# Substitutions in a minibinder against SixA

The target is the phosphohistidine phosphatase SixA from Neisseriaceae.

Target sequence: MQLILWRHAEAEIGEQDLVRALTAKGRKQAKKIAAELHKRLPEHYDLWVSEAVRSQQTAAFLQHDWQVQAAFNPDEDVQPMLAKLNAARLSGVQTLVLVGHQPWIGDLCAYLLNQNWNATAYWSVKKGAFWWFDCQGELGVAPVKLRLMLAPAEI

Starting binder: MLSLEEIKKIIEERMGVKVVDIAATEMFDDKFYYLFQAGNGLYAMDKKGEIYLLGVFSEDDFDD

Co-folded model of the target and the binder:
Amino acid sequence: MQLILWRHAEAEIGEQDLVRALTAKGRKQAKKIAAELHKRLPEHYDLWVSEAVRSQQTAAFLQHDWQVQAAFNPDEDVQPMLAKLNAARLSGVQTLVLVGHQPWIGDLCAYLLNQNWNATAYWSVKKGAFWWFDCQGELGVAPVKLRLMLAPAEI
Amino acid sequence: MLSLEEIKKIIEERMGVKVVDIAATEMFDDKFYYLFQAGNGLYAMDKKGEIYLLGVFSEDDFDD
């Protein structure tokens, strides 16, 4: 399974977390990165978003045919996420773009690379950046390849 | 072949900082790299021992 972990772009500050919208800068970040993803993604892929408006607004630069996944909301745990991602792999998903949040998206990157949980590790995934993994086996057990990582500042 | 722990020690001696986490992966045209965290930085080291800074932790990593 091709797995693209995409952190939502820059969002407005606000007291109601799930309804915080992208900034003007965040929309530019998402647009630039979505263009790079369009060059590389196959014609058909699955797109998962959290319930957060900022993740959905980020994804909207790529397409509007998505699934909302509350398990990938801000402050959610990585272990249940691995189970859901492995279920998608077993159901025959070939390519998955997942729009999500720090800190869990960085923790997930580290866990995929190490096949082990390291509570002291904190891997930096910048706003609007994606990490593209080639996952040939069970996530969290089999090794993965990191094909590409790209942040908006680098394009 | 050196283990990840042996590579970690080499990096720590060379850089003078503790390595928090390290992984081996194939990246960028199937070249082999050691991807590691040390201090506030994320780095890659190629098979020639060249080290590249990929990013640093900032307030951006804490604002979601």
């Amino acid at each position: 399974m091709q797995l693209i972990l995409w952190r939502h772009a820059e969002a407005e500050i606000g007291e109601q977390d799930l309804v915080r919208a992208l900034t003007a800068k965040g929309r530019k970040q998402a647009k630039k990165i979505a263009a790079e993803l369009h060059k590389r993604l196959p014609e058909h892929y699955d797109l998962w978003v959290s319930e957060a408006v900022r993740s959905q607004q980020t994804a909207a630069f790529l397409q509007h045919d998505w699934q909302v996944q509350a398990a990938f909301n801000p402050d959610e745990d990585v272990q249940p996420m691995l189970a859901k991602l492995n279920a998608a792999r077993l159901s025959g998903v070939q390519t998955l773009v997942l729009v999500g949040h720090q800190p869990w998206i960085g923790d997930l990157c580290a866990y995929l690379l190490n096949q082990n949980w390291n509570a002291t590790a904190y891997w930096s995934v910048k706003k609007g950046a994606f990490w593209w993994f080639d996952c040939q086996g069970e996530l969290g057990v089999a090794p993965v390849k990191l094909r590409l990582m790209l942040a908006p500042a680098e394009i | 072949m050196l283990s990840l722990e042996e590579i970690k020690k080499i990096i720590e001696e060379r850089m003078g900082v503790k390595v928090v986490d390290i992984a081996a992966t194939e990246m960028f045209d199937d070249k082999f790299y050691y991807l590691f965290q040390a201090g506030n930085g994320l780095y890659a080291m190629d098979k020639k021992g060249e080290i590249y800074l990929l990013g640093v932790f900032s307030e951006d990593d804490f604002d979601d």

Nothing here is measured: all structures and effects on binding are computed predictions.

1. Problem: How does D63I, in the binder's tail loop, compare with the starting baseline? Solution: It ranks about level, and the baseline stays. Either residue hydrogen-bonds to target R7 through its backbone, which may explain why the side chain matters little.

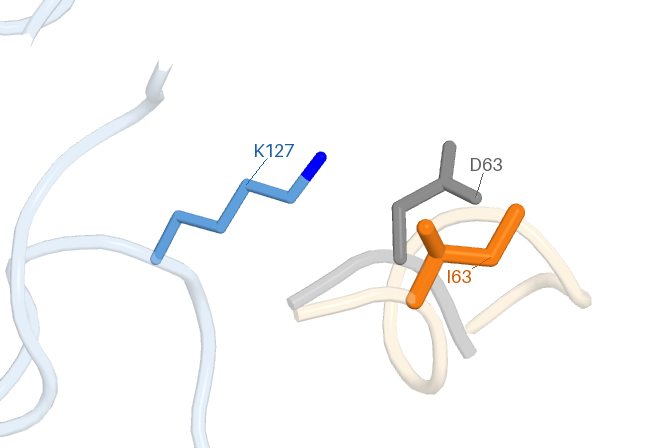
D63I near target K127, with the old side chain gray, the new one orange and the target blue. The close-ups each come from a single predicted structure, whose polar contacts are dashed; the text counts only contacts that most of the models share.

2. Problem: What follows from M27F in the binder's first strand, together with D60I in its tail? Solution: The variant ranks lower. M27 rests against target L146, while D60 only grazes target R7 and K127. The variant cannot be placed reliably, so contacts cannot show which substitution is responsible.

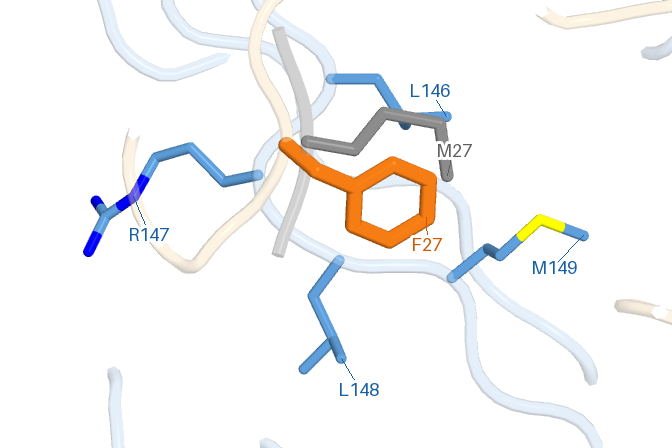
M27F with target L146, R147, L148 and M149.

3. Problem: How does the binder fare with E26D in the first strand and D61N in the tail? Solution: It is inferior by the score. E26 forms a salt bridge with target K145 and pairs backbones with target L146. D61 forms a salt bridge with target K126 and hydrogen-bonds to target Y122 and S124. Shortening one acid or neutralizing the other could disturb these links, but the variant's placement is uncertain.

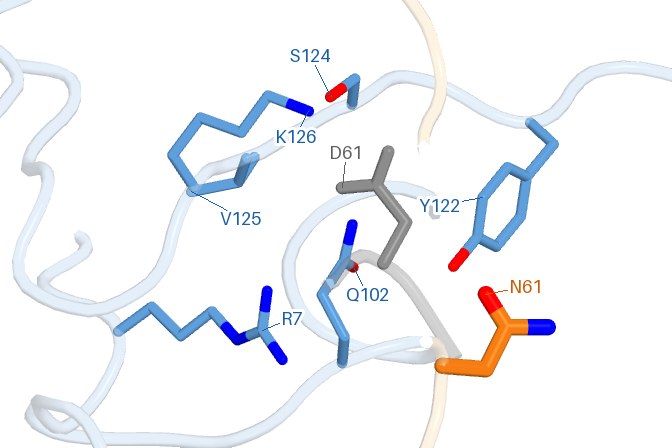
D61N, laid onto the earlier design's pose, with target residues including Y122, S124 and K126.

4. Problem: What do V56K in the binder's fourth strand and D64R at its tip do? Solution: The pair ranks higher and becomes the baseline. Position 56 keeps its backbone hydrogen bond to target K126. R64 trades the aspartate's salt bridges with target R7 and R54 for one with target D75, and its backbone bonds to target H8, R54 and H101. Binder D63 also gains a salt bridge with target R20. The tail's new charge pairing may help, though neither substitution is tested alone.

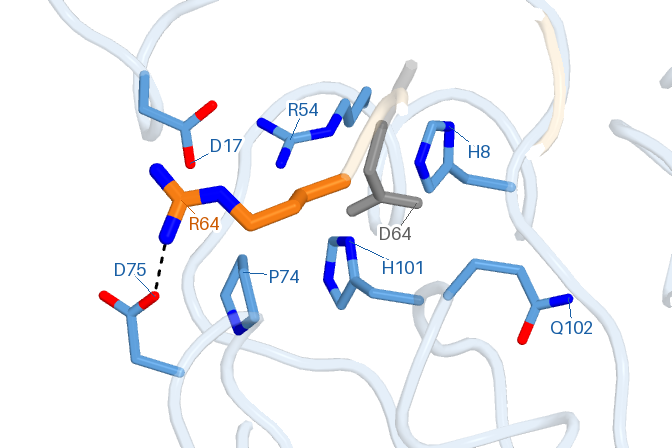
D64R with target residues including H8, R54, D75 and H101.

5. Problem: Where does a binder with D30L in the second strand and F57K in the tail rank? Solution: Lower than the baseline. L30 gives up the salt bridge with target K145 and finds no lasting partner. F57 lies against target Y122 and S124, whereas K57 retains only Y122. Losing either the charge pair or the aromatic packing could account for the drop.

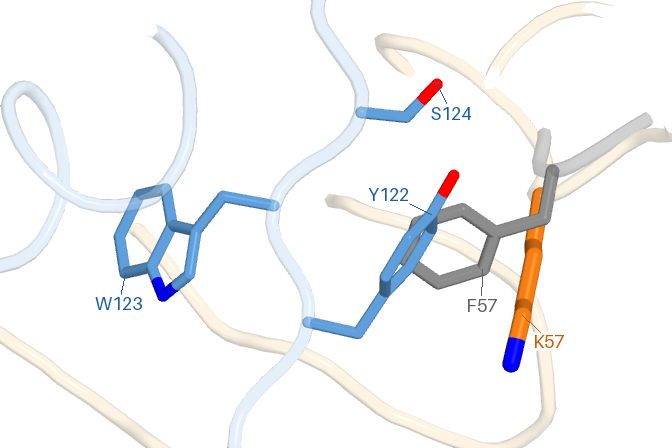
F57K with target Y122, W123 and S124.

6. Problem: What is the effect of T25I in the binder's first strand? Solution: The score finds it inferior. Both side chains touch target L113, but only threonine hydrogen-bonds to the backbone of target V144, suggesting that its hydroxyl is useful. The salt bridge from binder D30 to target K145 also disappears.

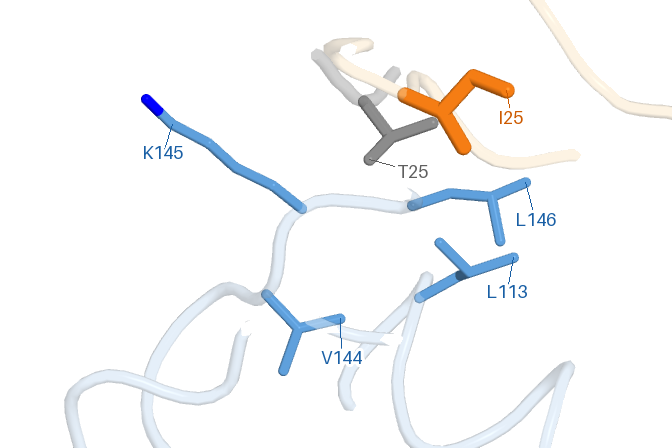
T25I with target L113, V144, K145 and L146.

7. Problem: What happens when D21K reverses a charge in the binder's first strand? Solution: The variant ranks lower. Lysine still lies against target A121 and W123, but exchanges hydrogen bonds with target N114 and W123 for one to the A121 backbone. A long, charged side chain seems a poor match for this partly nonpolar patch.

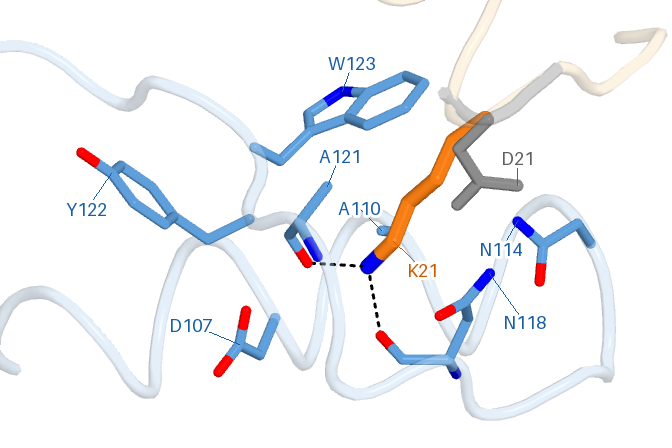
D21K with target residues including N114, A121 and W123.

8. Problem: How does G55M, in the binder's fourth strand, fare? Solution: It is superior by the score and joins the baseline. Glycine has no persistent target contact, while methionine reaches target K126 and M149. Its flexible, nonpolar chain plausibly adds enough packing to outweigh hydrogen bonds lost elsewhere, including that from binder D21 to target N114.

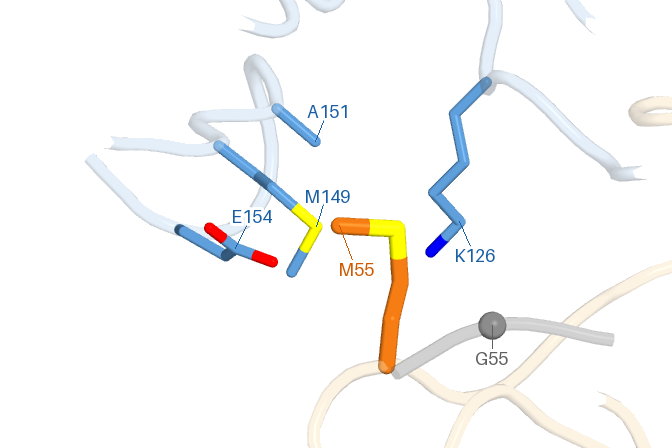
G55M with target K126, M149, A151 and E154.

9. Problem: What does I22H do in the binder's first strand? Solution: It ranks far lower. I22 hydrogen-bonds to target N114 through its backbone, and the histidine variant has no dependable modelled position. That bond alone does not explain the loss; isoleucine, which favors strands, may support the binder's own fold.

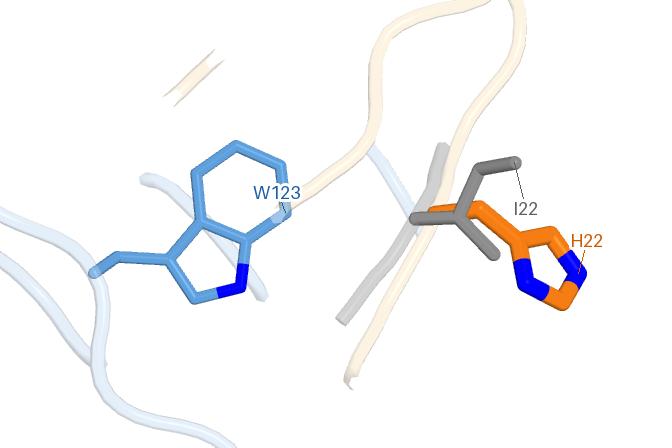
I22H with target W123.

10. Problem: How do I22T and A23H, neighbors in that binder strand, perform together? Solution: They are far inferior by the score. Beside the bond from I22 to target N114, the small A23 sits against target L113 and W123. Histidine might crowd that space, or threonine might support the fold less well, but the predicted complex is too uncertain to say.

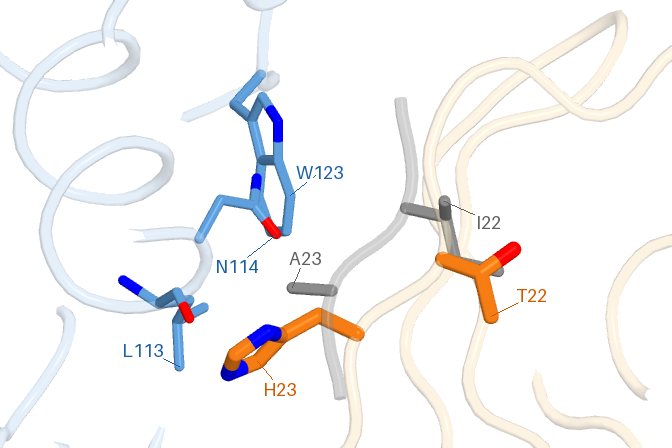
A23H and I22T with target L113, N114 and W123.

11. Problem: Where does E26P, further along the binder's first strand, rank? Solution: Much lower than the baseline. Proline retains both the contact with target K145 and the backbone pairing with target L146, so local contacts explain little. Its rigid ring and missing amide hydrogen may strain the strand, consistent with binder I22 losing its bond to target N114.

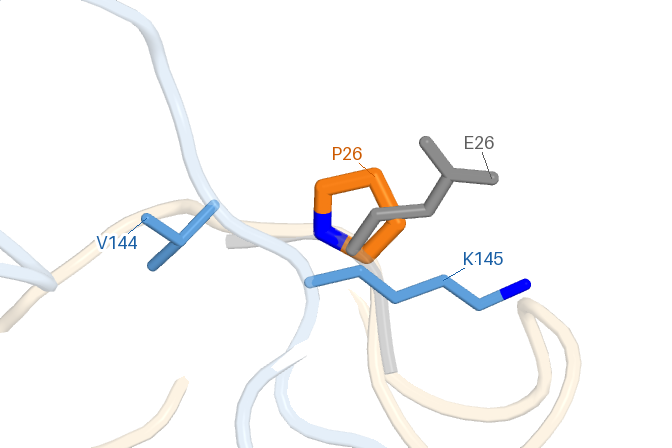
E26P with target V144 and K145.

12. Problem: What comes of L35R in the binder's second strand? Solution: The variant is far inferior by the score. Leucine nestles against target L113 and W123. Arginine keeps L113 and bonds to its backbone, but leaves W123. The binder shifts, and its D21 loses target A121 and W123. This hydrophobic surface probably accommodates a long, charged residue badly.

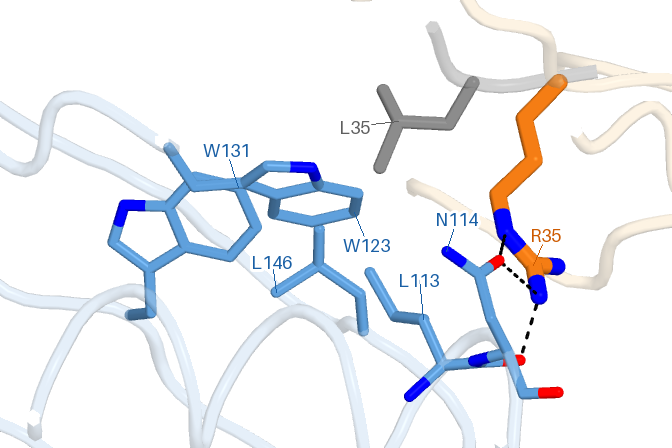
L35R with target residues including L113, W123 and W131.

13. Problem: How does the binder respond to A23H in the first strand with K56W in the fourth? Solution: It ranks far lower. A23 contacts target L113 and W123, and the K56 backbone bonds to target K126, but no trustworthy arrangement emerges for their replacements. A23H also features in variant 10, making it a suspect, although it is never isolated.

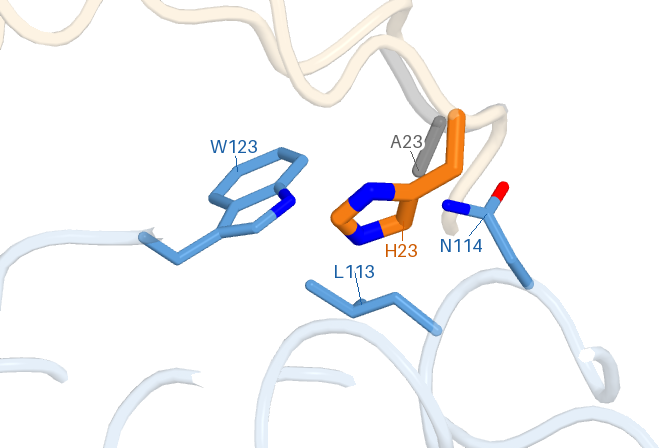
A23H, laid onto the earlier design's pose, with target L113, N114 and W123.

14. Problem: What is the effect of D21I in the binder's first strand? Solution: This variant ranks far higher and becomes the baseline. Isoleucine forgoes the hydrogen bond to target W123, keeps the packing against target A121 and W123, and adds target Y122. A compact hydrocarbon side chain probably suits these aromatic neighbors and avoids the cost of partly burying a charge.

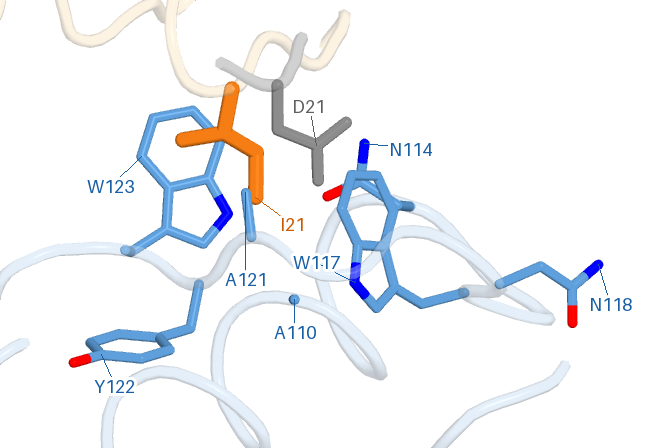
D21I with target residues including A121, Y122 and W123.

15. Problem: How does K56R, in the binder's fourth strand, compare? Solution: The ranking is essentially unchanged, and the baseline keeps K56. Both residues are positive and reach target K126 through the backbone, so the exchange apparently offers the target nothing new.

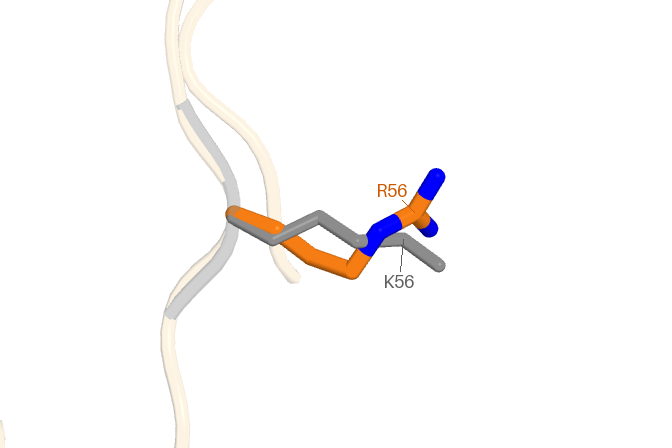
K56R, with no target residue near enough to be drawn.

16. Problem: What does I21W do in the binder's first strand? Solution: By the score, it is far inferior. Tryptophan retains target W123 but leaves target A121 and Y122 for L113, N114 and W117. The binder moves, separating its A23 from target W123, its T25 from target L113 and its D30 from target K145. The ring appears too bulky to fit without unseating the strand.

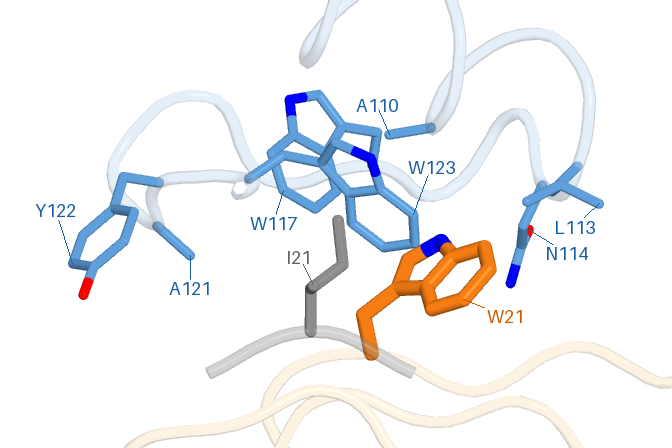
I21W with target residues including L113, N114, W117 and W123.

17. Problem: Where do I22S and M27V, both in the first strand, leave the binder? Solution: It ranks far lower. S22 preserves the backbone bond to target N114, and V27 settles against target L146, which M27 only brushes in this baseline. However, salt bridges from binder D30 to target K145 and from binder D60 to target K25 vanish. A structural role for I22 would fit variants 9 and 10 too, though M27V may contribute.

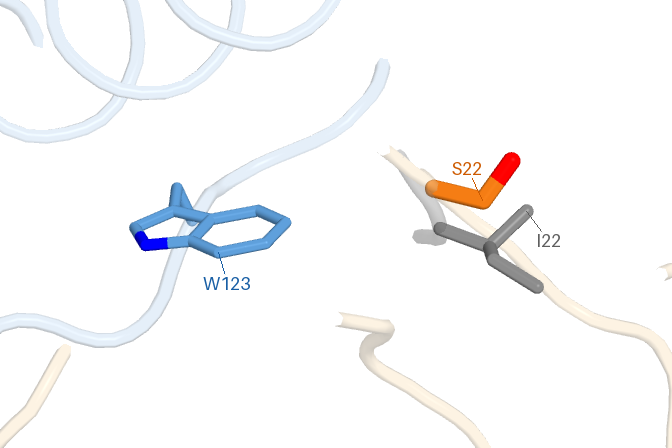
I22S with target W123.

The best design overall is variant 14, which carries D21I, G55M, V56K and D64R. It ranks far higher than the start, and its interface is predicted with confidence.

Final binder: MLSLEEIKKIIEERMGVKVVIIAATEMFDDKFYYLFQAGNGLYAMDKKGEIYLLMKFSEDDFDR

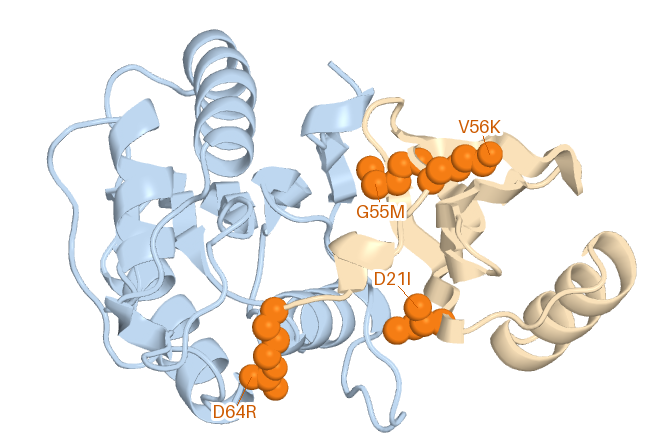
The whole final complex, with the target pale blue, the binder pale orange and side chains that differ from the start as orange spheres.

The predictions favor a binder that covers the target's L113, W123, W131 and M149 with nonpolar side chains of fitting size. The clearest preferences on the binder are isoleucine at 21, leucine over arginine at 35, and methionine over glycine at 55. Binder L42 and L54 extend this surface but are untested. The binder's first strand does best with isoleucine at 22, threonine at 25 and probably a small residue at 23, while the backbones of E26 and F28 pair with target L146.

Around this core, the favored design pairs binder D30 with target K145, binder D61 with target K126, and binder R64 with target D75, and rests binder F57 against target S124 and K126. Support for these positions comes only from paired substitutions. Binder positions 56 and 63 appear more tolerant. The predictions argue against charge or great bulk at 21, arginine at 35, proline at 26, and polar replacements for I22.